# Binding an exposed β-strand edge on an ArsR family regulator

An exposed β-strand edge offers backbone hydrogen bonds, but water already satisfies them. A binder has to replace that water while accommodating the neighbouring side chains, some oily, some polar and some charged. That is the problem at this site on the target, an ArsR family transcriptional regulator from Pseudomonadota.

Target sequence: MDGVLQYLRSHGQGFDTEIAAAIGMPIEKVRRQLADLSADGDVLVCRSIQFKEGQPVEAMLCRVSGYIPPASPGRKPKR

Starting minibinder, 76 residues: DNLDEADFIIIDFDDDIKVDAKDVEEVIRWIESEALFMFEEIIKKNKKVKEIVVRVKFVDDDGEEYEFEFIWERPN

Predicted structure:
């Protein structure tokens, strides 16, 4: 559990696949720990789907809850 | 279409802004960060919402198309 949360704190956000590779933890165990962290309110988790030639490629995208991302050039309110 | 009262929200970004092919990876990471930020902001303001979908499409300057969906569901 410390490894997953520590990774997210250090990187700001990440995919379950990236966490698994970085920590050397099986992806199924990473997903279970993310589910526990999400239920506790520590992490926001969503499904990320990229369509490549019509084929969906899915991973879990997550970030520590309440993290304020750095200001970006494109962050403007829509009219 | 009242985001404060909706049970299900879809947000479409289909802008015609062109992205340099060399910058695509950075743009994708920015999109991912913005999707997470939008989820957190909407969830704070709408306690009824059960699902939020953010859809993003863009094209780079080589003509390559990119399509993403980000889906948040409220835990049981």

The binder's third strand pairs with target R47, I49 and F51, while its first helix lies across target F15, L44, C46, L61 and R63. All structures and binding outcomes here are computed, and none is measured. Each mutant is made from the incumbent, the best design so far, and compared with it. Substitutions always refer to the binder.

## Mutant 1

Q: Can I order E40Q+F68Q+E69D without worrying about losing binding?

A: Yes, binding is predicted to hold steady, so the starting design remains the incumbent. On the helix, Q40 trades contacts with target S65 and G66 for a hydrogen bond to target R63. On the strand, Q68 still rests against target Q50 and D69 still pairs with target I49, a backbone bond that needs no particular side chain.

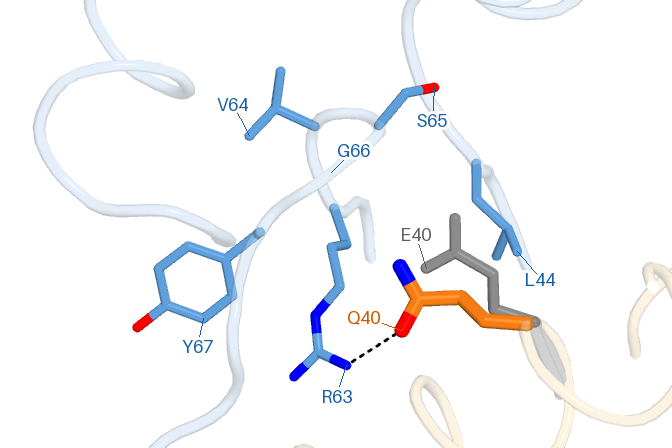
E40Q near target R63, S65 and G66, with the old side chain gray, the new one orange and target residues blue. Only one of the repeated predictions is pictured each time, with dashes for its possible hydrogen bonds; the description keeps to bonds found in a majority of the models.

## Mutant 2

Q: Does E34A+F68H impair binding to the target?

A: No, predicted binding is left intact. Alanine removes the helix's salt bridge to target R75, while H68 stays against target Q50 and adds a hydrogen bond to it. Either the salt bridge is worth little or the gains offset it.

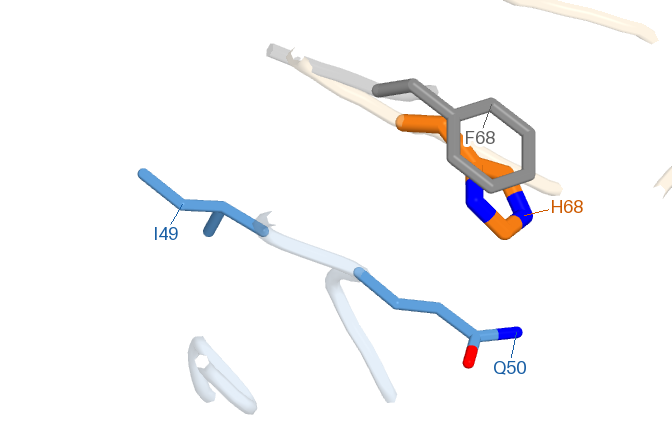
F68H beside target I49 and Q50.

## Mutant 3

Q: Does R29Q+F39V+E69D undermine what the incumbent already does well?

A: Yes, it undermines predicted binding. The smaller V39 loses the helix's contact with target C46, and Q29 gives up a faint one with target Q13. The binder shifts, and D69 no longer pairs with target I49. Since mutant 1 tolerates E69D, the lost phenyl ring is a plausible cause.

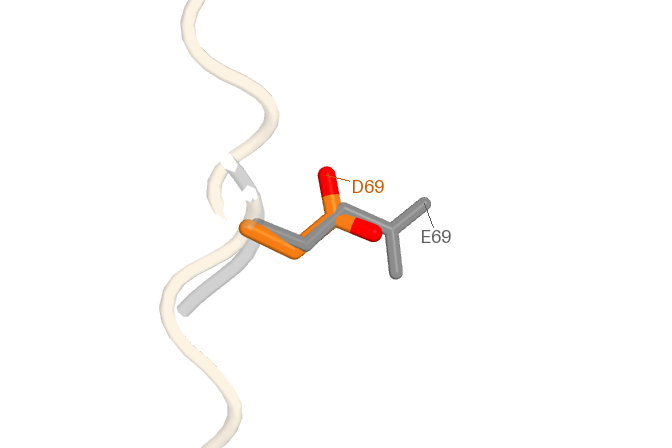
E69D, with the old binder laid onto the new pose and no target residue near enough to draw.

## Mutant 4

Q: Is the L36M+F70L mutant a stronger binder?

A: No, it is predicted to be weaker. Helix residue L36 sits among target Q13, L44, L61 and R63; methionine leaves Q13 and reaches target C46 and C62. On the strand, L70 exchanges target L61 for C46. Both replacements are hydrophobic, which suggests that shape matters as well as oiliness.

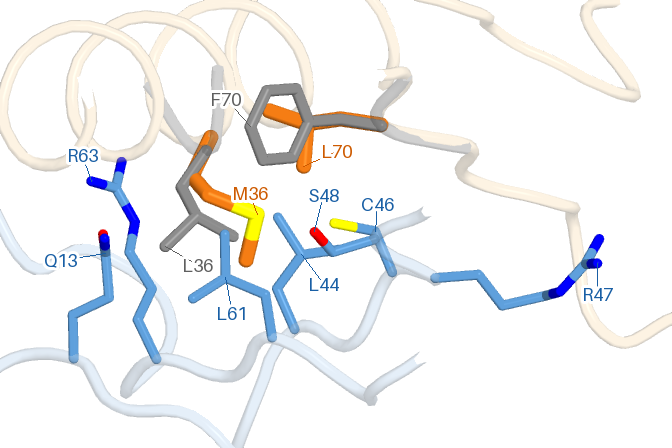
L36M and F70L among target L44, C46, S48 and L61.

## Mutant 5

Q: Is E32M+S33Y worth synthesizing if my goal is tighter binding?

A: No, it is expected to bind far worse. M32 keeps the helix against target F15 and L61 but drops a negative charge. Where S33 makes a backbone hydrogen bond to target R63, Y33 lies against target Q13, P69 and P70. The lost charge, the lost bond or the added bulk could be responsible.

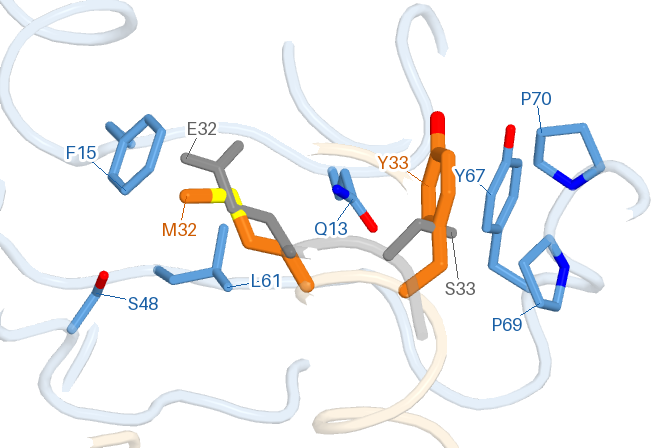
S33Y and E32M near target Q13, F15, L61, P69 and P70.

## Mutant 6

Q: Can I order E34N+L36F+F68R without putting binding at risk?

A: No, predicted binding drops. N34 loses the salt bridge to target R75, and R68 stays on target Q50. F36, like methionine before it, leaves target Q13 for C46 and C62. Mutant 2 manages without the salt bridge, so a poor fit of the larger ring at 36 is a reasonable suspicion.

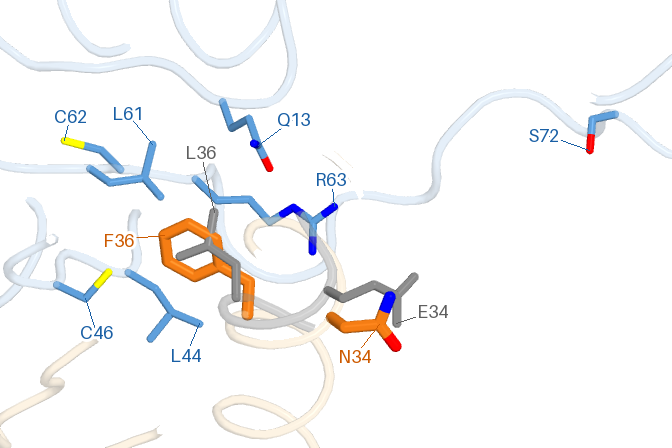
L36F and E34N with target Q13, L44, C46, L61 and S72.

## Mutant 7

Q: Does F37T+F70Y impair binding?

A: Yes, modelled binding is impaired, and the binder adopts a different pose. Helix position 37 moves from target P69 and R75 to R63. Y70 makes no lasting contact, whereas F70 covers target S48 and L61. Burying tyrosine's hydroxyl may be costly there, though this pair cannot separate the two effects.

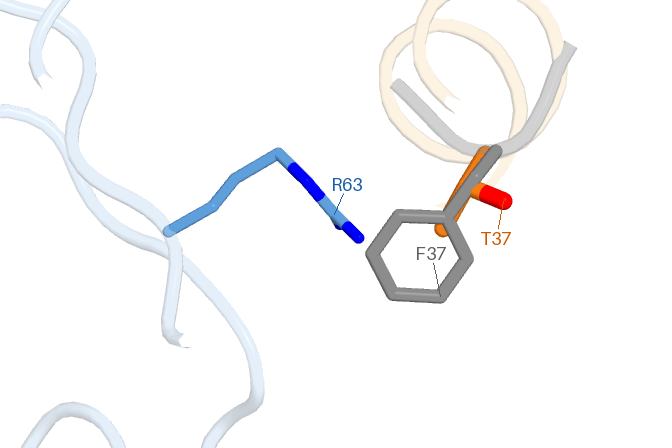
F37T beside target R63, with the old binder laid onto the new pose.

## Mutant 8

Q: Does E40D+Y66F undermine the incumbent's hold on the target?

A: No, it keeps pace in the prediction. The shorter D40 loses the hydrogen bond to the backbone of target G66 and only grazes target L44 and S65, so that bond seems dispensable. Strand position 66 just brushes target Q50, with or without its hydroxyl.

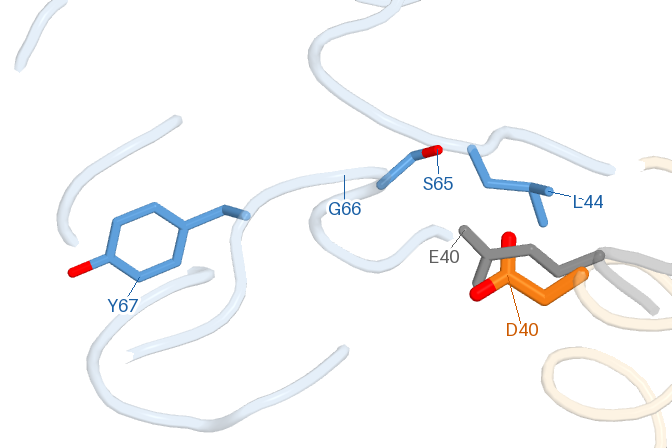
E40D near target L44, S65 and G66.

## Mutant 9

Q: Is F13E+I43L+F68V a stronger binder?

A: No, it is computed to be weaker, and the contacts do not explain why. V68 still meets target Q50, helix position 43 still skims target L44, and position 13, on the first strand, has no regular target partner. A charge replacing phenylalanine there might disturb the binder's own fold.

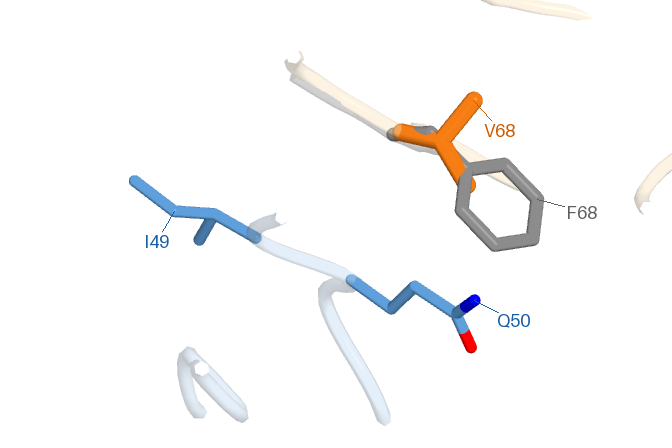
F68V beside target I49 and Q50.

## Mutant 10

Q: Is F13L+E32V+E34R worth making for tighter binding?

A: No, it is predicted to bind worse. L13 stays off the interface, and V32 keeps target L61 but loses target F15. R34 ends the salt bridge to target R75. Repulsion between the arginines could contribute, as could valine's poor suitability for a helix.

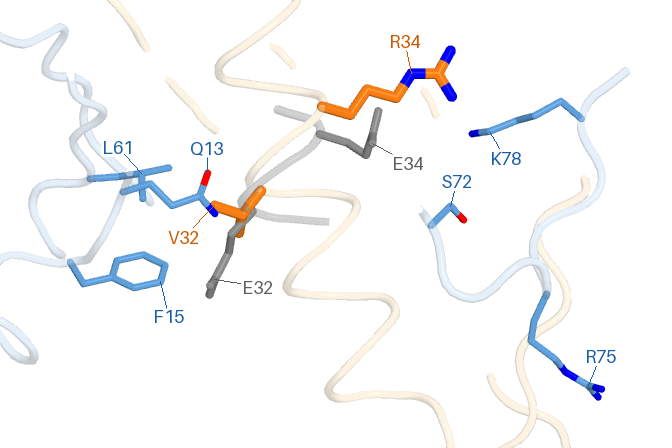
E32V and E34R with target F15, L61, R75 and K78.

## Mutant 11

Q: Can I order L36K+E67M+I71L and expect to keep binding?

A: No, predicted binding falls sharply, and the binder cannot be placed reliably. In the incumbent, E67 and I71 pair with target F51 and R47 through backbone atoms, which the replacements also possess. The likelier trouble is lysine's charge, introduced where L36 meets hydrophobic target L44 and L61 and positive R63.

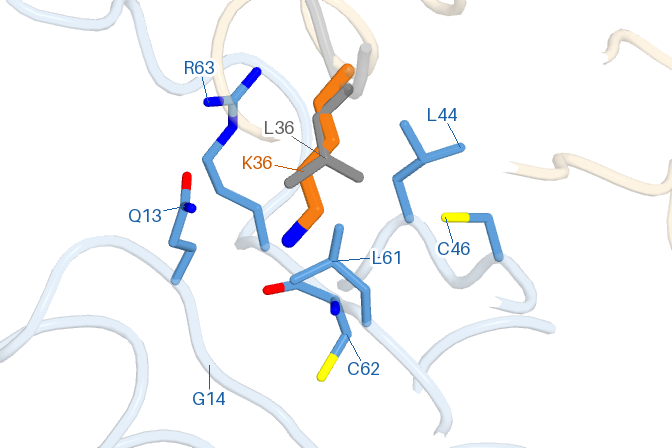
L36K laid onto the earlier design's pose, among target L44, L61 and R63.

## Mutant 12

Q: Does E40F+E69A impair binding to the target?

A: No, computed binding stays about level. F40 cannot make glutamate's hydrogen bond and sits only loosely by target L44 and G66. A69 keeps its backbone pairing with target I49. A few helix contacts lapse elsewhere, yet neither glutamate appears essential.

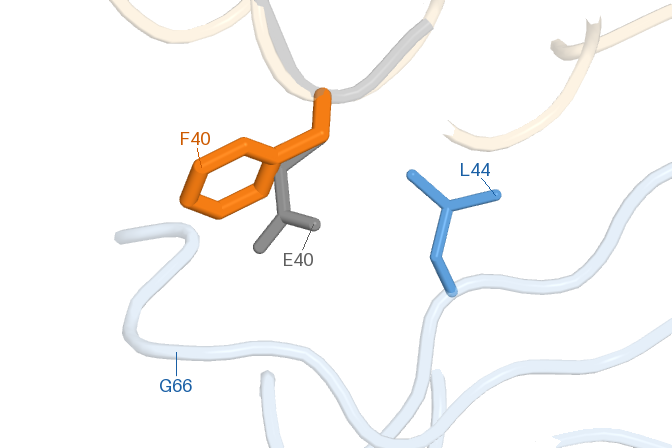
E40F near target L44 and G66, with the old binder laid onto the new pose.

## Mutant 13

Q: Does F68L+E69I undermine what the incumbent does well?

A: No, it builds on it, with better predicted binding. L68 still lies against target Q50, I69 still pairs with target I49, and binder E32 gains a hydrogen bond to Q50. Isoleucine is β-branched and favors strands, so it may steady the paired edge. Both substitutions carry forward in the new incumbent.

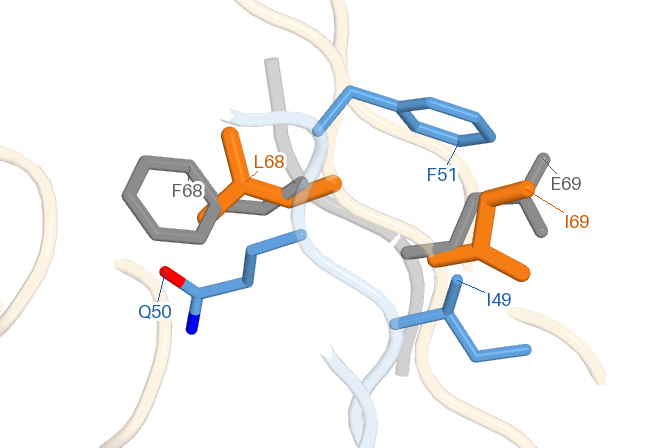
E69I and F68L along target I49, Q50 and F51.

## Mutant 14

Q: Is the E40H+W72T mutant a stronger binder?

A: No, it is predicted to be far weaker. H40 leaves target S65 and G66 for L44. On the strand, W72 covers that same leucine, whereas T72 touches target C46 and hydrogen bonds to the backbone of target V45. Even with a new salt bridge from binder R29 to target E18, the gains may not repay the loss of a large aromatic surface.

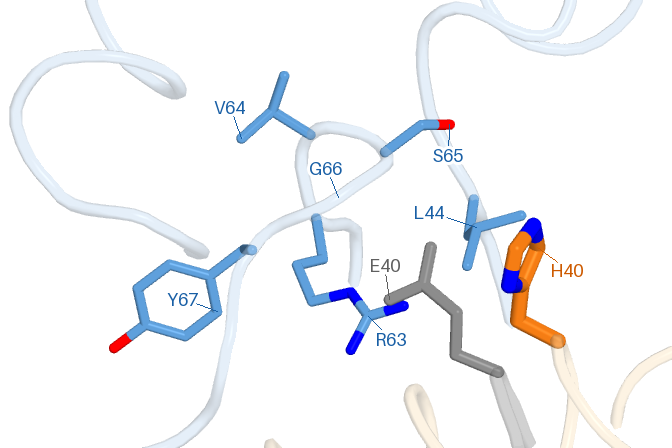
E40H near target L44, R63, S65 and G66.

## Mutant 15

Q: Is L36Q+F37Y+L68V worth synthesizing in pursuit of tighter binding?

A: No, it is expected to bind much worse. Q36 loses target Q13 and L44 while picking up C46. Position 37 only grazes target R63 in both incumbent and mutant, and V68 stays on target Q50. Hydrogen bonds from binder E32 and S33 also disappear. A polar amide on the hydrophobic patch is a plausible cause.

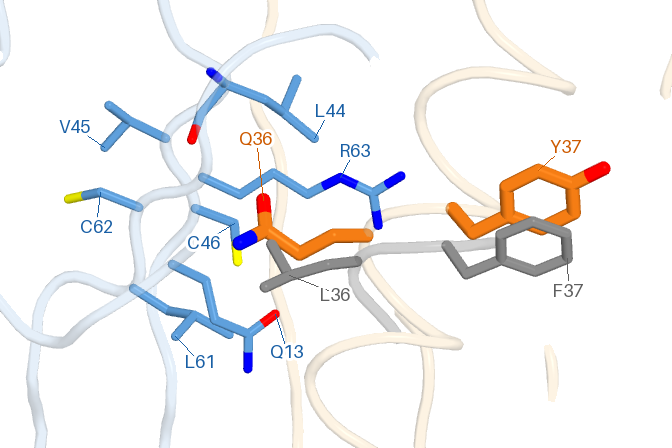
L36Q and F37Y with target L44, C46, L61 and R63.

## Mutant 16

Q: Can I order L36Y+F39I without worrying about binding?

A: No, predicted binding drops steeply, and no trustworthy arrangement of the complex emerges. In the incumbent, L36 and F39 lie a helical turn apart and together cover target L44, C46 and L61. Enlarging one while shrinking the other probably spoils their joint fit.

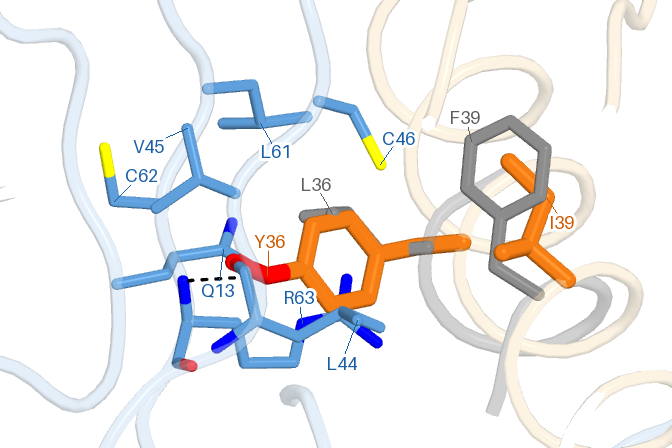
L36Y and F39I with target L44, C46 and L61.

## Mutant 17

Q: Does L36K+E67V impair binding?

A: Yes, modelled binding is severely impaired, leaving the binder's position too uncertain to assign contacts. Valine should still permit backbone pairing with target F51. The lysine shared with mutant 11 again points to charge beside target L44 and L61, although both mutants also replace E67.

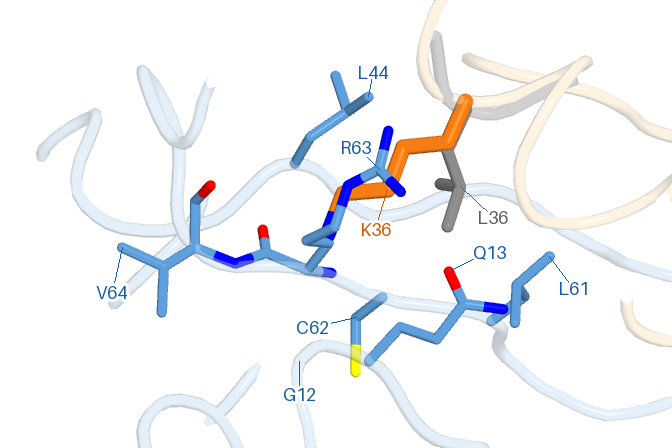
L36K laid onto the earlier design's pose, near target Q13, L44, L61 and R63.

## Mutant 18

Q: Does E32S+L36P+E40I undermine the incumbent's strengths?

A: Yes, it greatly undermines predicted binding, and the binder finds no dependable placement. All three substitutions alter the helix face that runs from target F15 past L61 to S65. Proline lacks the backbone NH that a helix needs, so it may distort that whole face.

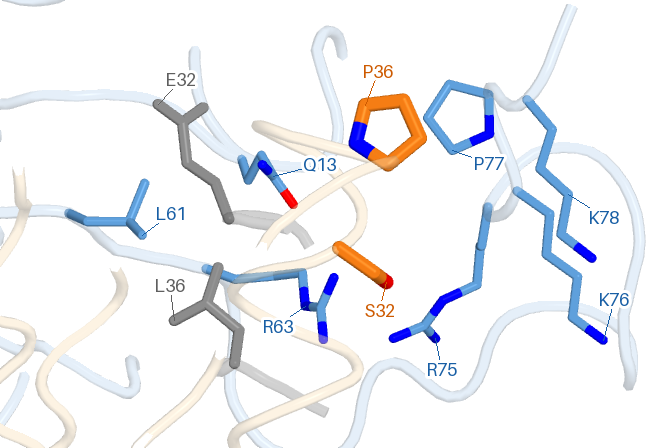
L36P and E32S laid onto the earlier design's pose, with target Q13, L61 and R63.

## Mutant 19

Q: Is D15L+E32D+F37T a stronger binder?

A: Yes, it is predicted to be stronger and becomes the incumbent. Loop position 15 has no consistent target contact before or after. D32 stays on target F15 and L61 but gives up the hydrogen bond to target Q50, which binder L68 also leaves. T37 hydrogen bonds to target R63, which F37 merely brushes. Binder E40 switches from target G66 to a salt bridge with R63, and binder S33 gains a hydrogen bond to target Q13.

Better polar partners for the arginine may explain the gain, though no substitution is tested alone. F37T also occurs in mutant 7, making F70Y the likelier culprit there.

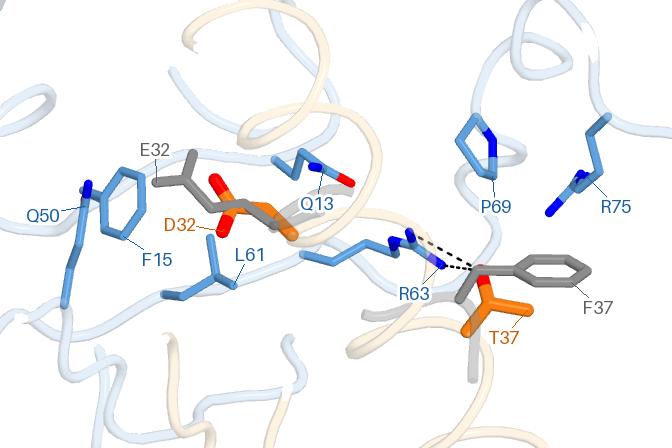
E32D and F37T with target Q13, F15, Q50, L61 and R63.

## The resulting design

Mutant 19 is the best design overall and is predicted to bind better than the start. It carries F68L+E69I together with D15L+E32D+F37T.

Final sequence: DNLDEADFIIIDFDLDIKVDAKDVEEVIRWIDSEALTMFEEIIKKNKKVKEIVVRVKFVDDDGEEYELIFIWERPN

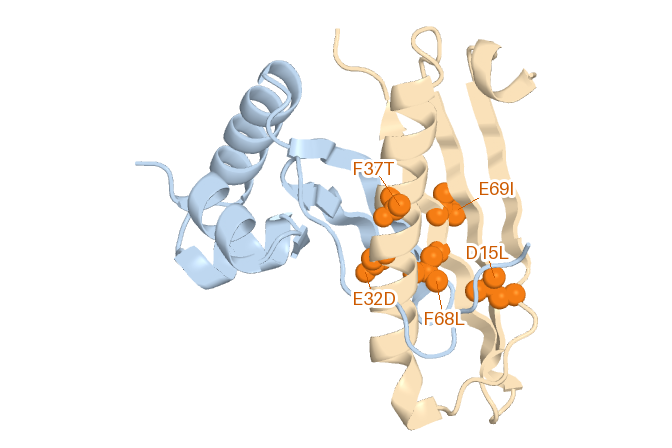
The whole final complex, with the target pale blue, the binder pale orange and side chains that differ from the start as orange spheres.

## What this target wants from a binder

The predictions favor a paired strand beside a closely fitted hydrophobic patch. Binder positions 67, 69 and 71 make backbone hydrogen bonds to target F51, I49 and R47. Position 69 accepts several side chains, and the favored design uses strand-forming isoleucine, which also rests on target F51.

Over target L44, C46 and L61, the predictions favor leucine at 36 and the aromatic rings of F39, F70 and W72. Every mutant that replaces one of these has weaker predicted binding, though always with other substitutions present. The evidence is broadest at 36, where longer, aromatic, polar, charged and helix-breaking replacements all accompany losses.

Around that patch, the predictions favor compact polar or acidic side chains: an acid at 32, serine at 33, and threonine at 37 beside target R63. Salt bridges from binder R29 and E40 to target E18 and R63 complete the rim, although position 40, like 34 and 68, tolerates some change. The predictions argue against replacing L36, shrinking the aromatic residues on the patch or adding a hydroxyl at 70. They also suggest caution with bulk at 33 and with replacing binder F13, which may support the fold.